Side-chain replacements in a nanobody designed against RsmD

The target was the 16S rRNA (guanine(966)-N(2))-methyltransferase RsmD from Chloroflexota.

Target sequence: MRVIAGKAKGHSLKCPKEPHIRPTADMIRGAIFSALESLPIDWTPTLDLYAGTGALGIEALSRGAEEADFVEQNPKCCSIIKENLEHTGFTEKARVYRLEARKAIRTLHKQYGLVFMDPPYSDRTTQTIMKDMASSDLVGRQSTIVMEHSQRTNPESSYGEFQMTKRLRHGDTCVSIFRQGGGPN

Starting nanobody, numbered sequentially along the chain: QVQLQESGGGLVQAGGSLRLSCAASGGTDSILTMAWFRQAPGKAREFAAGIQKYVIDNDYEDSVKGRFTISRDNAKNTMYLQMNSLKPEDTAVYYCAASTGLRWRRIKRPSFYKYWGKGTQVTVSS

Here is the predicted structure of the unmutated complex.
């Protein structure tokens, strides 16, 4: 797995060696950022809520985000994110929180321009985290929420003021992009 | 009402070590960030080290990185600063500070901190 574009293009990213953990394909990450770059959005600060290796948040930093927060409850994954931030040179633009995602939504007090969420695949987890995020102080009218989910999960077309504006598909993985309908004129 | 009390200051030879403690009491459940600041005579108060709940790494000013280690014992509501390889330039009053916030970009700014101790003197002789 490697950084696709930007200041750290081509740098390899460390992944967990566990056999059940599979790297997200570079193609789906490329598709996500291609879609995001077509939108008039400010990526700073970025939140990587289920950060894993930090690949999504690090890609955002590489492409010009000036600040990213990474939330991950697994201590081994937190260490991997730290190593990846050091290797890519983004340590000073990033903060890694060891914290469960729903508690992070209640504890962080910052509004994000871009939010990535890759929760464990289930309909209940997807619905719950999306509802919590959409109603939180972490997002507002200028925010974009990017949710990775399985093809079998059917997120709602809207959550509070956020509307699904795009869906991407690569194999069994889907990515849904949400923005507020009352966004900038 | 949060109260902070520093201890462990004193006089030490250059190259020596000291360990500072900051005991927190009163309404401490809301504290998410603690830090050490230091103030040399005639100078502004400056950040030395910080520690945040839920954050995997601590923060250090460049001049102390590798020599100072901040830690926290949450059960005792006590923060520590282990200061090794001390230099005369480390001579200052050291203040404990606490905040209810996690905004890490602000951790080095005194205005981020609501609660302050009275300070403890550290003097490093050549």
């Amino acid at each position: 797995m490697r950084v696709i574009a930007g200041k750290a293009k081509g740098h390899s990213l460390k992944c967990p060696k566990e056999p059940h953990i599979r790297p997200t394909a570079d193609m789906i990450r490329g598709a996500i950022f291609s879609a995001l770059e077509s939108l008039p959005i400010d990526w700073t600060p970025t939140l990587d809520l289920y950060a894993g290796t930090g690949a999504l948040g690090i890609e955002a930093l590489s492409r010009g985000a000036e600040e990213a927060d990474f939330v991950e409850q697994n201590p081994k994954c937190c260490s991997i994110i730290k190593e990846n931030l050091e290797h890519t040179g983004f340590t000073e633009k990033a903060r890694v929180y060891r914290l469960e995602a729903r508690k992070a939504i209640r504890t962080l007090h910052k509004q994000y321009g871009l939010v990535f969420m890759d929760p464990p695949y289930s309909d209940r987890t997807t619905q719950t985290i999306m509802k919590d995020m959409a109603s939180s102080d972490l997002v507002g009218r200028q925010s974009t929420i990017v949710m990775e989910h399985s093809q079998r999960t059917n997120p709602e077309s809207s959550y509070g003021e956020f509307q699904m504006t795009k869906r991407l598909r690569h194999g069994d993985t889907c990515v849904s992009i949400f923005r507020q309908g009352g966004g900038p004129n | 009402q949060v109260q902070l009390q520093e201890s462990g200051g004193g006089l030490v030879q250059a190259g020596g070590s000291l360990r500072l403690s900051c005991a927190a009491s009163g309404g401490t459940d809301s504290i998410l960030t603690m830090a050490w600041f230091r103030q040399a005579p005639g100078k502004a108060r400056e950040f030395a080290a910080g520690i945040q709940k839920y954050v995997i790494d601590n923060d250090y000013e460049d001049s102390v990185k590798g020599r100072f280690t901040i830690s926290r014992d949450n059960a005792k509501n006590t923060m520590y600063l282990q200061m090794n390889s001390l230099k005369p330039e480390d001579t200052a009053v050291y203040y404990c500070a606490a905040s209810t916030g996690l905004r890490w970009r602000r951790i080095k700014r005194p205005s981020f901190y609501k609660y302050w101790g009275k300070g403890t003197q550290v003097t490093v002789s050549s």

All structures and binding outcomes described here were predicted by computation, and none was measured in an assay.

1. When Y to F at position 54 was introduced into the starting design, predicted binding was weakened. In the binder's CDR2, Y54 had lain against target residues L99, K103 and T107, with a hydrogen bond to K103 and a backbone-to-backbone bond to R98. Phenylalanine kept the packing and the backbone bond but lost the bond to K103, suggesting that the tyrosine hydroxyl was useful. The starting design remained the incumbent.

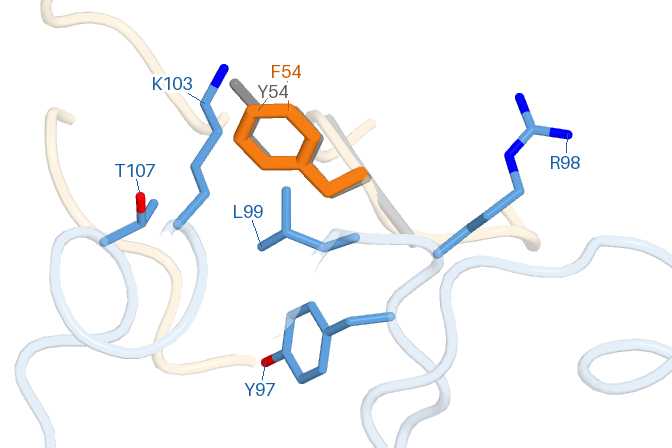
Y to F at position 54, with the old side chain in gray, the new one in orange, and target residues including R98, L99, K103 and T107 in blue. Throughout, dashed lines are the polar contacts of just the one model drawn; the discussion ignores those that don't recur across predictions.

2. In predicted binding, the candidate with Y to N at position 54 was severely impaired. It could not be placed reliably on the target, so its contacts were unknown. A short, polar asparagine was probably unable to cover the surface that the ring had occupied across target L99, K103 and T107.

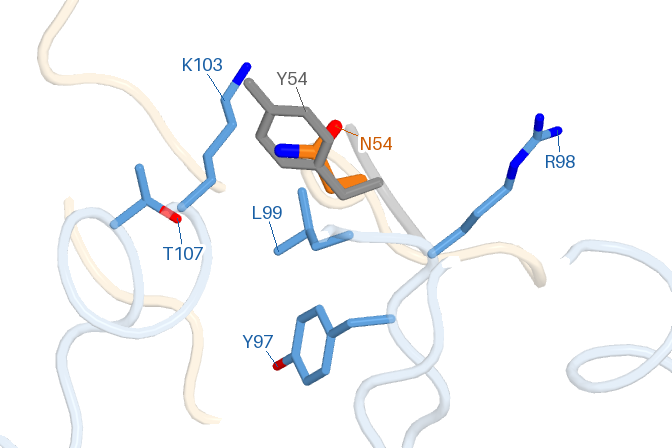
Y to N at position 54, shown with target R98, L99, K103 and T107.

3. Following D to Q at position 57, the nanobody was predicted to bind more tightly. This CDR2 aspartate had formed a salt bridge with K82 in a target helix. Glutamine instead rested against R95 and V96 in a target strand and hydrogen-bonded to the V96 backbone. Its amide can donate a hydrogen bond, which a carboxylate cannot, and the new hold on the strand apparently outweighed the loss of both the salt bridge and a bond from binder Q52 to target R95. This candidate became the incumbent.

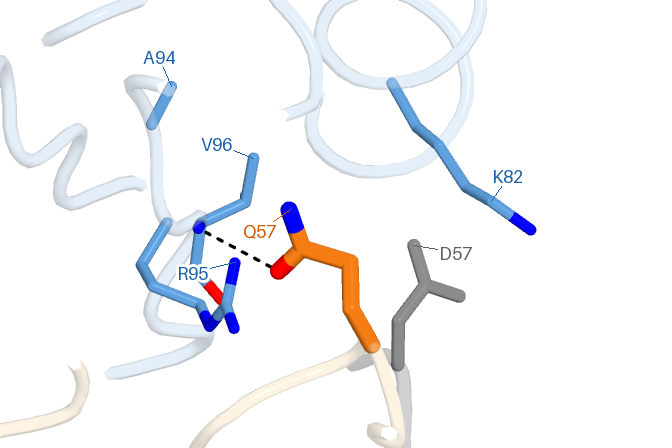
D to Q at position 57, shown with target K82, R95 and V96.

4. When W to D at position 104 was introduced into the incumbent, modelled binding was weakened. The CDR3 tryptophan had spread across target E67, K93, A94 and R95 and hydrogen-bonded to D69. Aspartate still touched R95 and gained a salt bridge with target K110, but brought its negative charge close to E67 and D69. Binder Y54 also lost its packing against target K103 and T107, and binder R105 its bond to the target E66 backbone. The salt bridge seemed too little to offset the repulsion and lost surface.

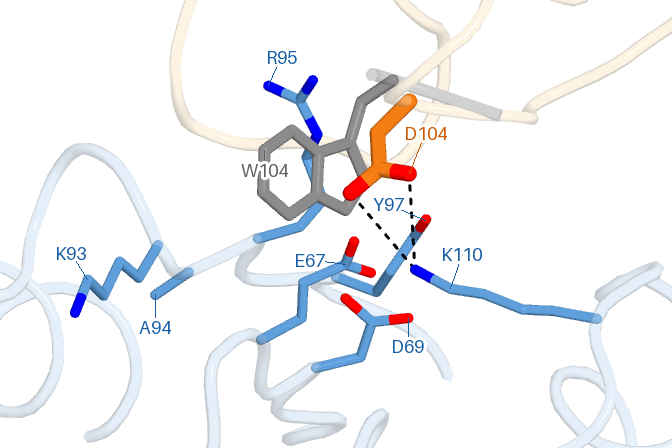
W to D at position 104, shown with target E67, D69, R95 and K110.

5. The candidate with Y to M at position 54 showed greatly impaired computed binding. Methionine preserved the backbone bond to target R98 and contact with L99 and T107, but no longer engaged K103 at all. Phenylalanine had stayed against that lysine and cost less, so the aromatic ring probably contributed in addition to the hydroxyl.

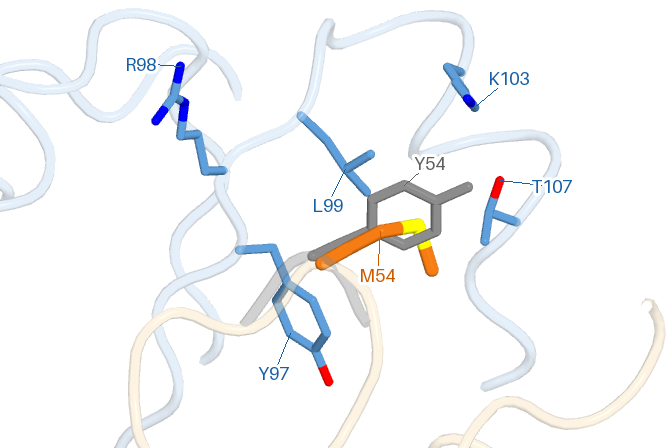
Y to M at position 54, shown with target R98, L99, K103 and T107.

6. Following W to K at position 104, the nanobody was expected to bind far less tightly. Lysine hydrogen-bonded to the backbone of target E92 and A94, but of the tryptophan's broad packing it kept only the contact with R95, itself positively charged. Binder R105 again lost its bond to target E66. With both acidic and basic residues nearby, this patch appeared to suit a large neutral ring better than either charge.

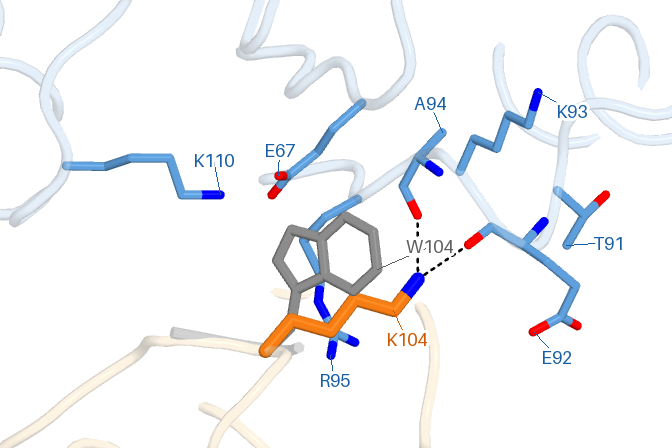
W to K at position 104, shown with target E67, E92, A94 and R95.

7. Introducing D to F at position 59 greatly weakened predicted binding. D59, in CDR2, had formed a salt bridge with target R95, whereas phenylalanine merely leaned against the arginine. The hydrogen bond from binder W104 to target D69 also disappeared. Nonpolar bulk seemed a poor substitute for a polar partner to R95.

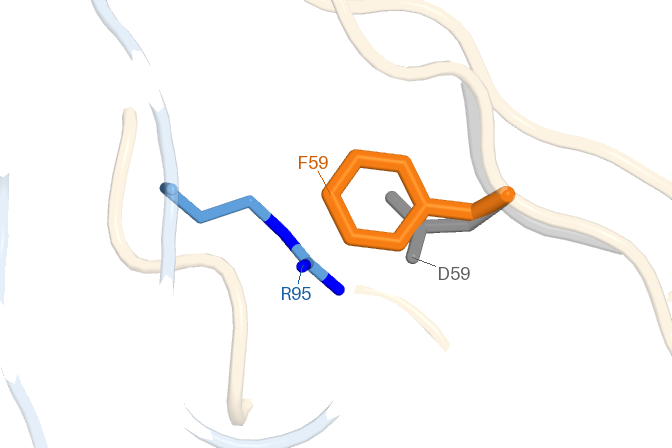
D to F at position 59, shown with target R95.

8. In modelled binding, the candidate with D to S at position 59 was improved. Serine exchanged the salt bridge with target R95 for a hydrogen bond to the same residue, and binder R105 gained packing against target E67. A small hydroxyl may have satisfied the arginine while letting CDR3 settle more closely, although the contacts did not fully explain its advantage over a charge pair. This candidate, carrying Q57 and S59, became the incumbent.

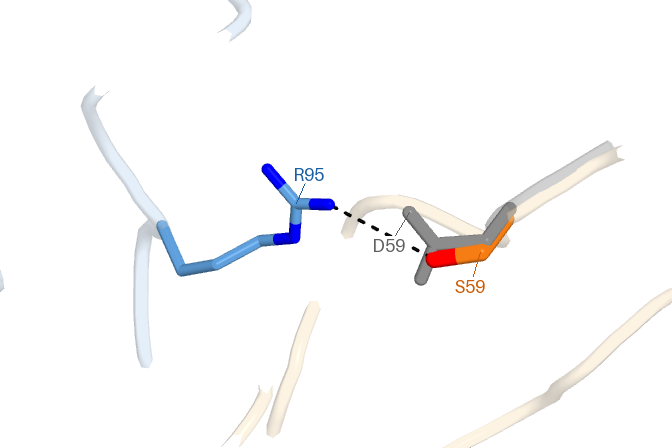
D to S at position 59, shown with target R95.

9. Following I to P at position 56, the nanobody was predicted to bind much more weakly. The CDR2 isoleucine had nestled against C78 and K82 in a target helix while its backbone paired with that of target V96. No dependable bound structure emerged for the candidate. Proline lacks an amide hydrogen and restricts the main chain, so it plausibly disrupted the pairing as well as the packing.

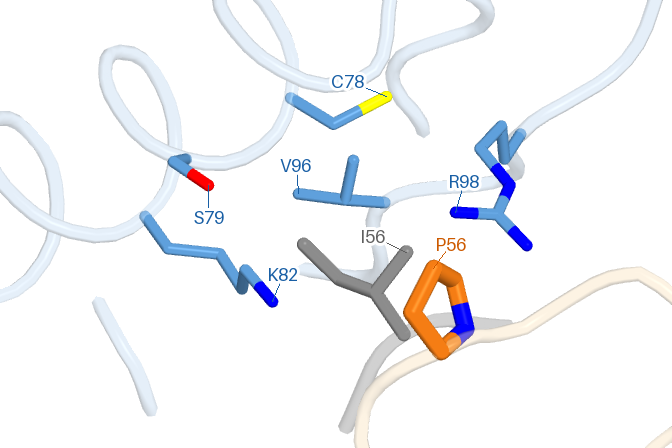
I to P at position 56, shown with target C78, K82 and V96.

10. When S to Q at position 59 was introduced into the incumbent, computed binding was sharply weakened. Glutamine lost the serine's hydrogen bond to target R95 and found no lasting partner. Binder W104 also parted from target E67 and D69, and binder Y54 lost its packing against target K103. Polarity alone was evidently insufficient, perhaps because the longer side chain put its amide in an unsuitable place.

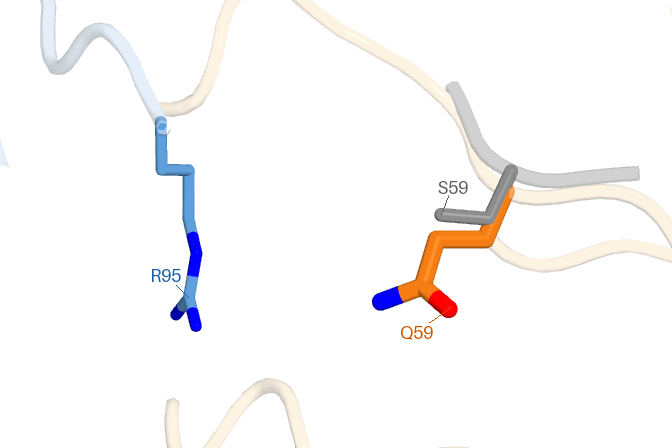
S to Q at position 59, shown with target R95.

11. Predicted binding of the candidate with I to R at position 56 was severely impaired. Its position on the target was too uncertain for contacts to be assigned. Isoleucine had offered a compact hydrophobic surface to target C78 and K82, and a long, positive arginine was probably ill suited to that space beside a lysine.

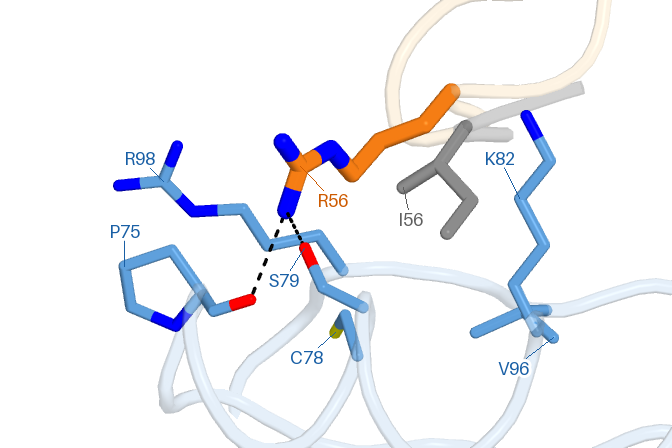
I to R at position 56, shown with target C78, K82, V96 and R98.

12. Following S to A at position 59, the nanobody was expected to bind far less tightly. Without the hydroxyl, the residue lost its bond to target R95 and made no persistent contact. Binder V55 also drew away from R95, and binder W104 from target E67 and D69. Small size was therefore not enough, and a polar bond to R95 appeared to support the surrounding interface.

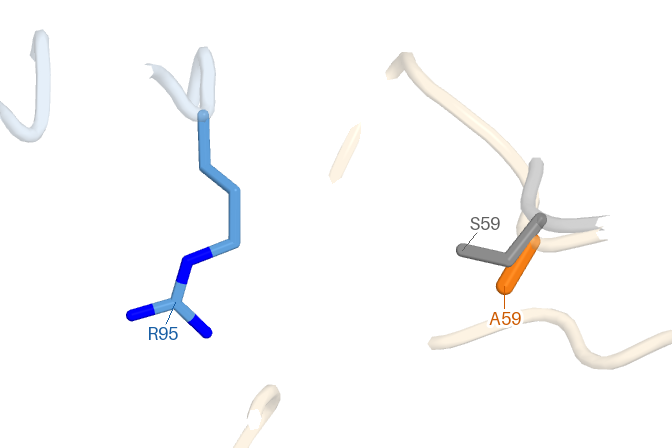
S to A at position 59, shown with target R95.

13. When Q to N at position 57 was introduced, modelled binding was greatly weakened. The candidate yielded no trustworthy arrangement with the target. Asparagine carries the same amide as glutamine on a chain shorter by one methylene, so it may have lacked the reach to lie along target R95 and bond to the V96 backbone.

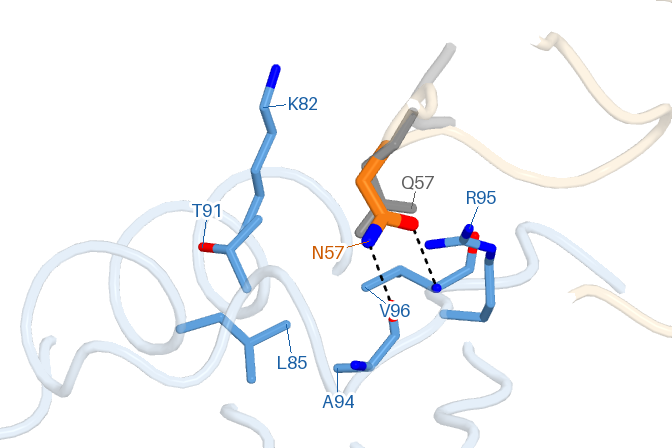
Q to N at position 57, shown with target K82, R95 and V96.

14. The candidate with I to G at position 56 was strongly impaired in predicted binding. Glycine only grazed target K82 and V96, without the isoleucine's contact with C78 or its backbone pairing. Neighbouring binder Q57 lost both its packing and its hydrogen bond at V96, and new contact between binder L102 and target Y97 did not compensate. The branched side chain had probably both filled space and held this stretch of CDR2 in an extended shape.

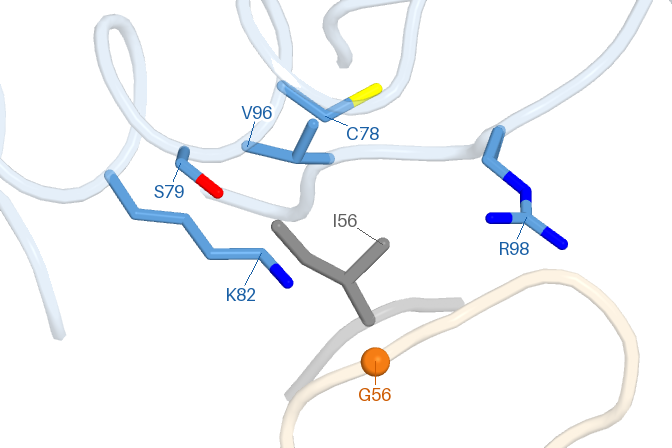
I to G at position 56, shown with target C78, K82 and V96.

15. Following R to S at position 105, the nanobody was computed to bind much less tightly. The CDR3 arginine had lain against target E67, formed a salt bridge with it and hydrogen-bonded to the E66 backbone. Short, neutral serine made no consistent contact with this acidic patch. Binder W104 also lost its hold on target D69, K93 and A94, suggesting that the arginine helped to seat its neighbour.

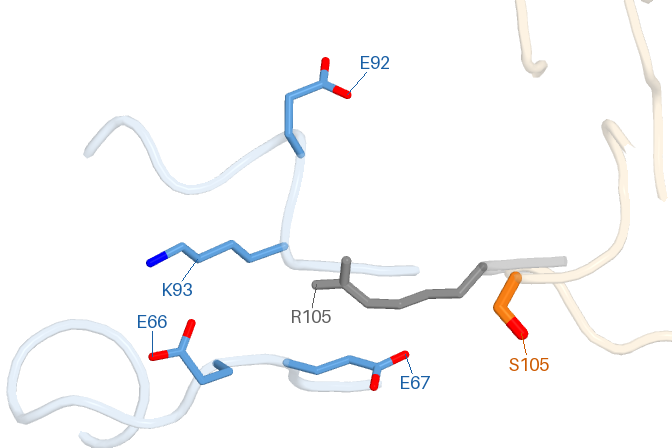
R to S at position 105, shown with target E66, E67 and K93.

16. When Q to D at position 57 was introduced into the incumbent, predicted binding was greatly weakened. This replacement restored the starting residue, now alongside binder S59. Aspartate recovered its salt bridge with target K82 but gave up the glutamine's contacts with R95 and V96. Engaging the strand thus seemed preferable whether binder position 59 held aspartate or serine.

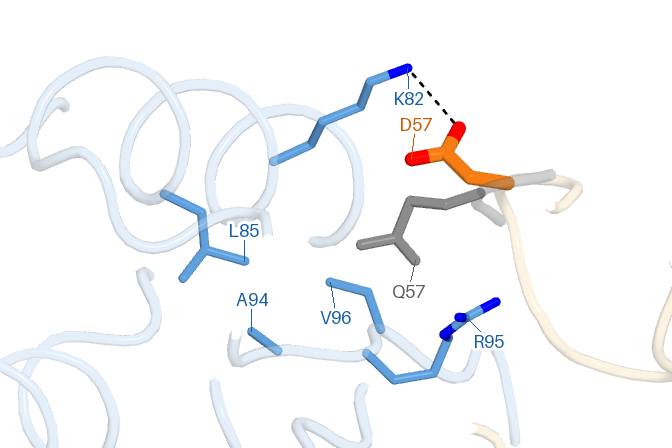
Q to D at position 57, shown with target K82, R95 and V96.

17. In computed binding, the candidate with R to N at position 105 was severely impaired. Asparagine kept none of the arginine's interactions with target E66 and E67. Binder W104 lost its bond to target D69, and binder V55 its contact with target R95. Like serine, asparagine probably lacked the length and positive charge that suited this site, though neither replacement separated those properties.

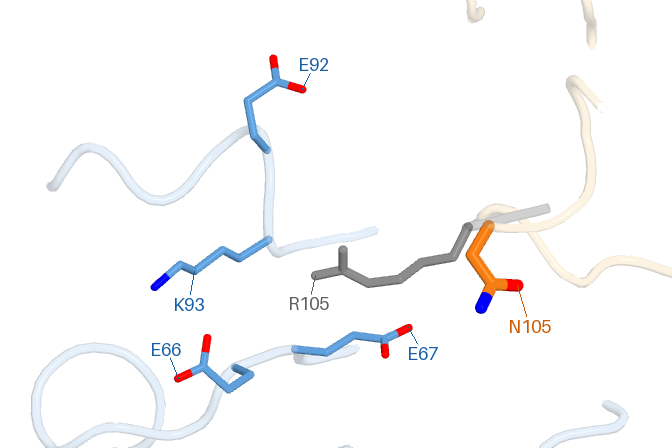
R to N at position 105, shown with target E66, E67 and K93.

The best design overall was candidate 8, which combined D to Q at position 57 with D to S at position 59. It was predicted to bind far better than the starting nanobody, and its interface was modelled with confidence.

Final sequence: QVQLQESGGGLVQAGGSLRLSCAASGGTDSILTMAWFRQAPGKAREFAAGIQKYVIQNSYEDSVKGRFTISRDNAKNTMYLQMNSLKPEDTAVYYCAASTGLRWRRIKRPSFYKYWGKGTQVTVSS

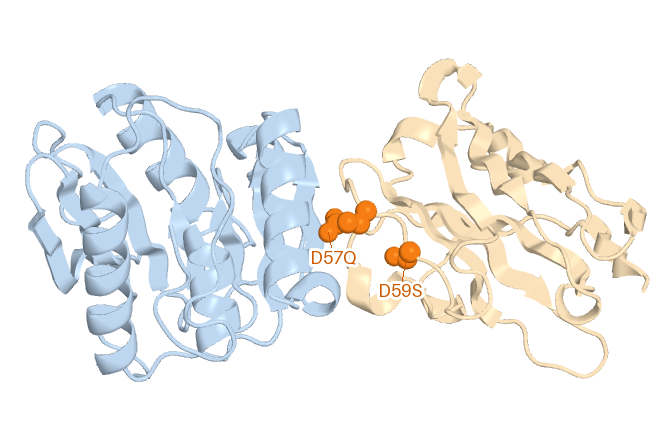
The whole final complex, with the target in pale blue, the binder in pale orange, and the side chains that differed from the start as orange spheres.

The predictions favored a binder whose CDR2 ran along the target strand from R95 to R98, joining backbone hydrogen bonds to well-fitted side chains. Binder position 54 did best with tyrosine, which offered a ring to target L99, K103 and T107 and a hydroxyl to K103. Position 56 called for a branched hydrophobic residue, isoleucine, against target C78 and K82. Position 57 favored glutamine, with an amide able to reach the target V96 backbone, and position 59 favored serine as a small polar partner for target R95.

In CDR3, the predictions favored the broad, neutral ring of W104 over the target's mixed charges and the long, positive R105 at target E66 and E67. Binder V55, L102 and R103 also touched the target, but were never varied. The replacements to avoid were those that removed the ring or hydroxyl at 54, put proline, glycine or arginine at 56, shortened 57, gave up the polar bond at 59, placed a charge at 104, or made 105 short and neutral. Salt bridges were not a reliable guide by themselves, since both gains in predicted binding came from exchanging one for a hydrogen bond from a neutral side chain of suitable length.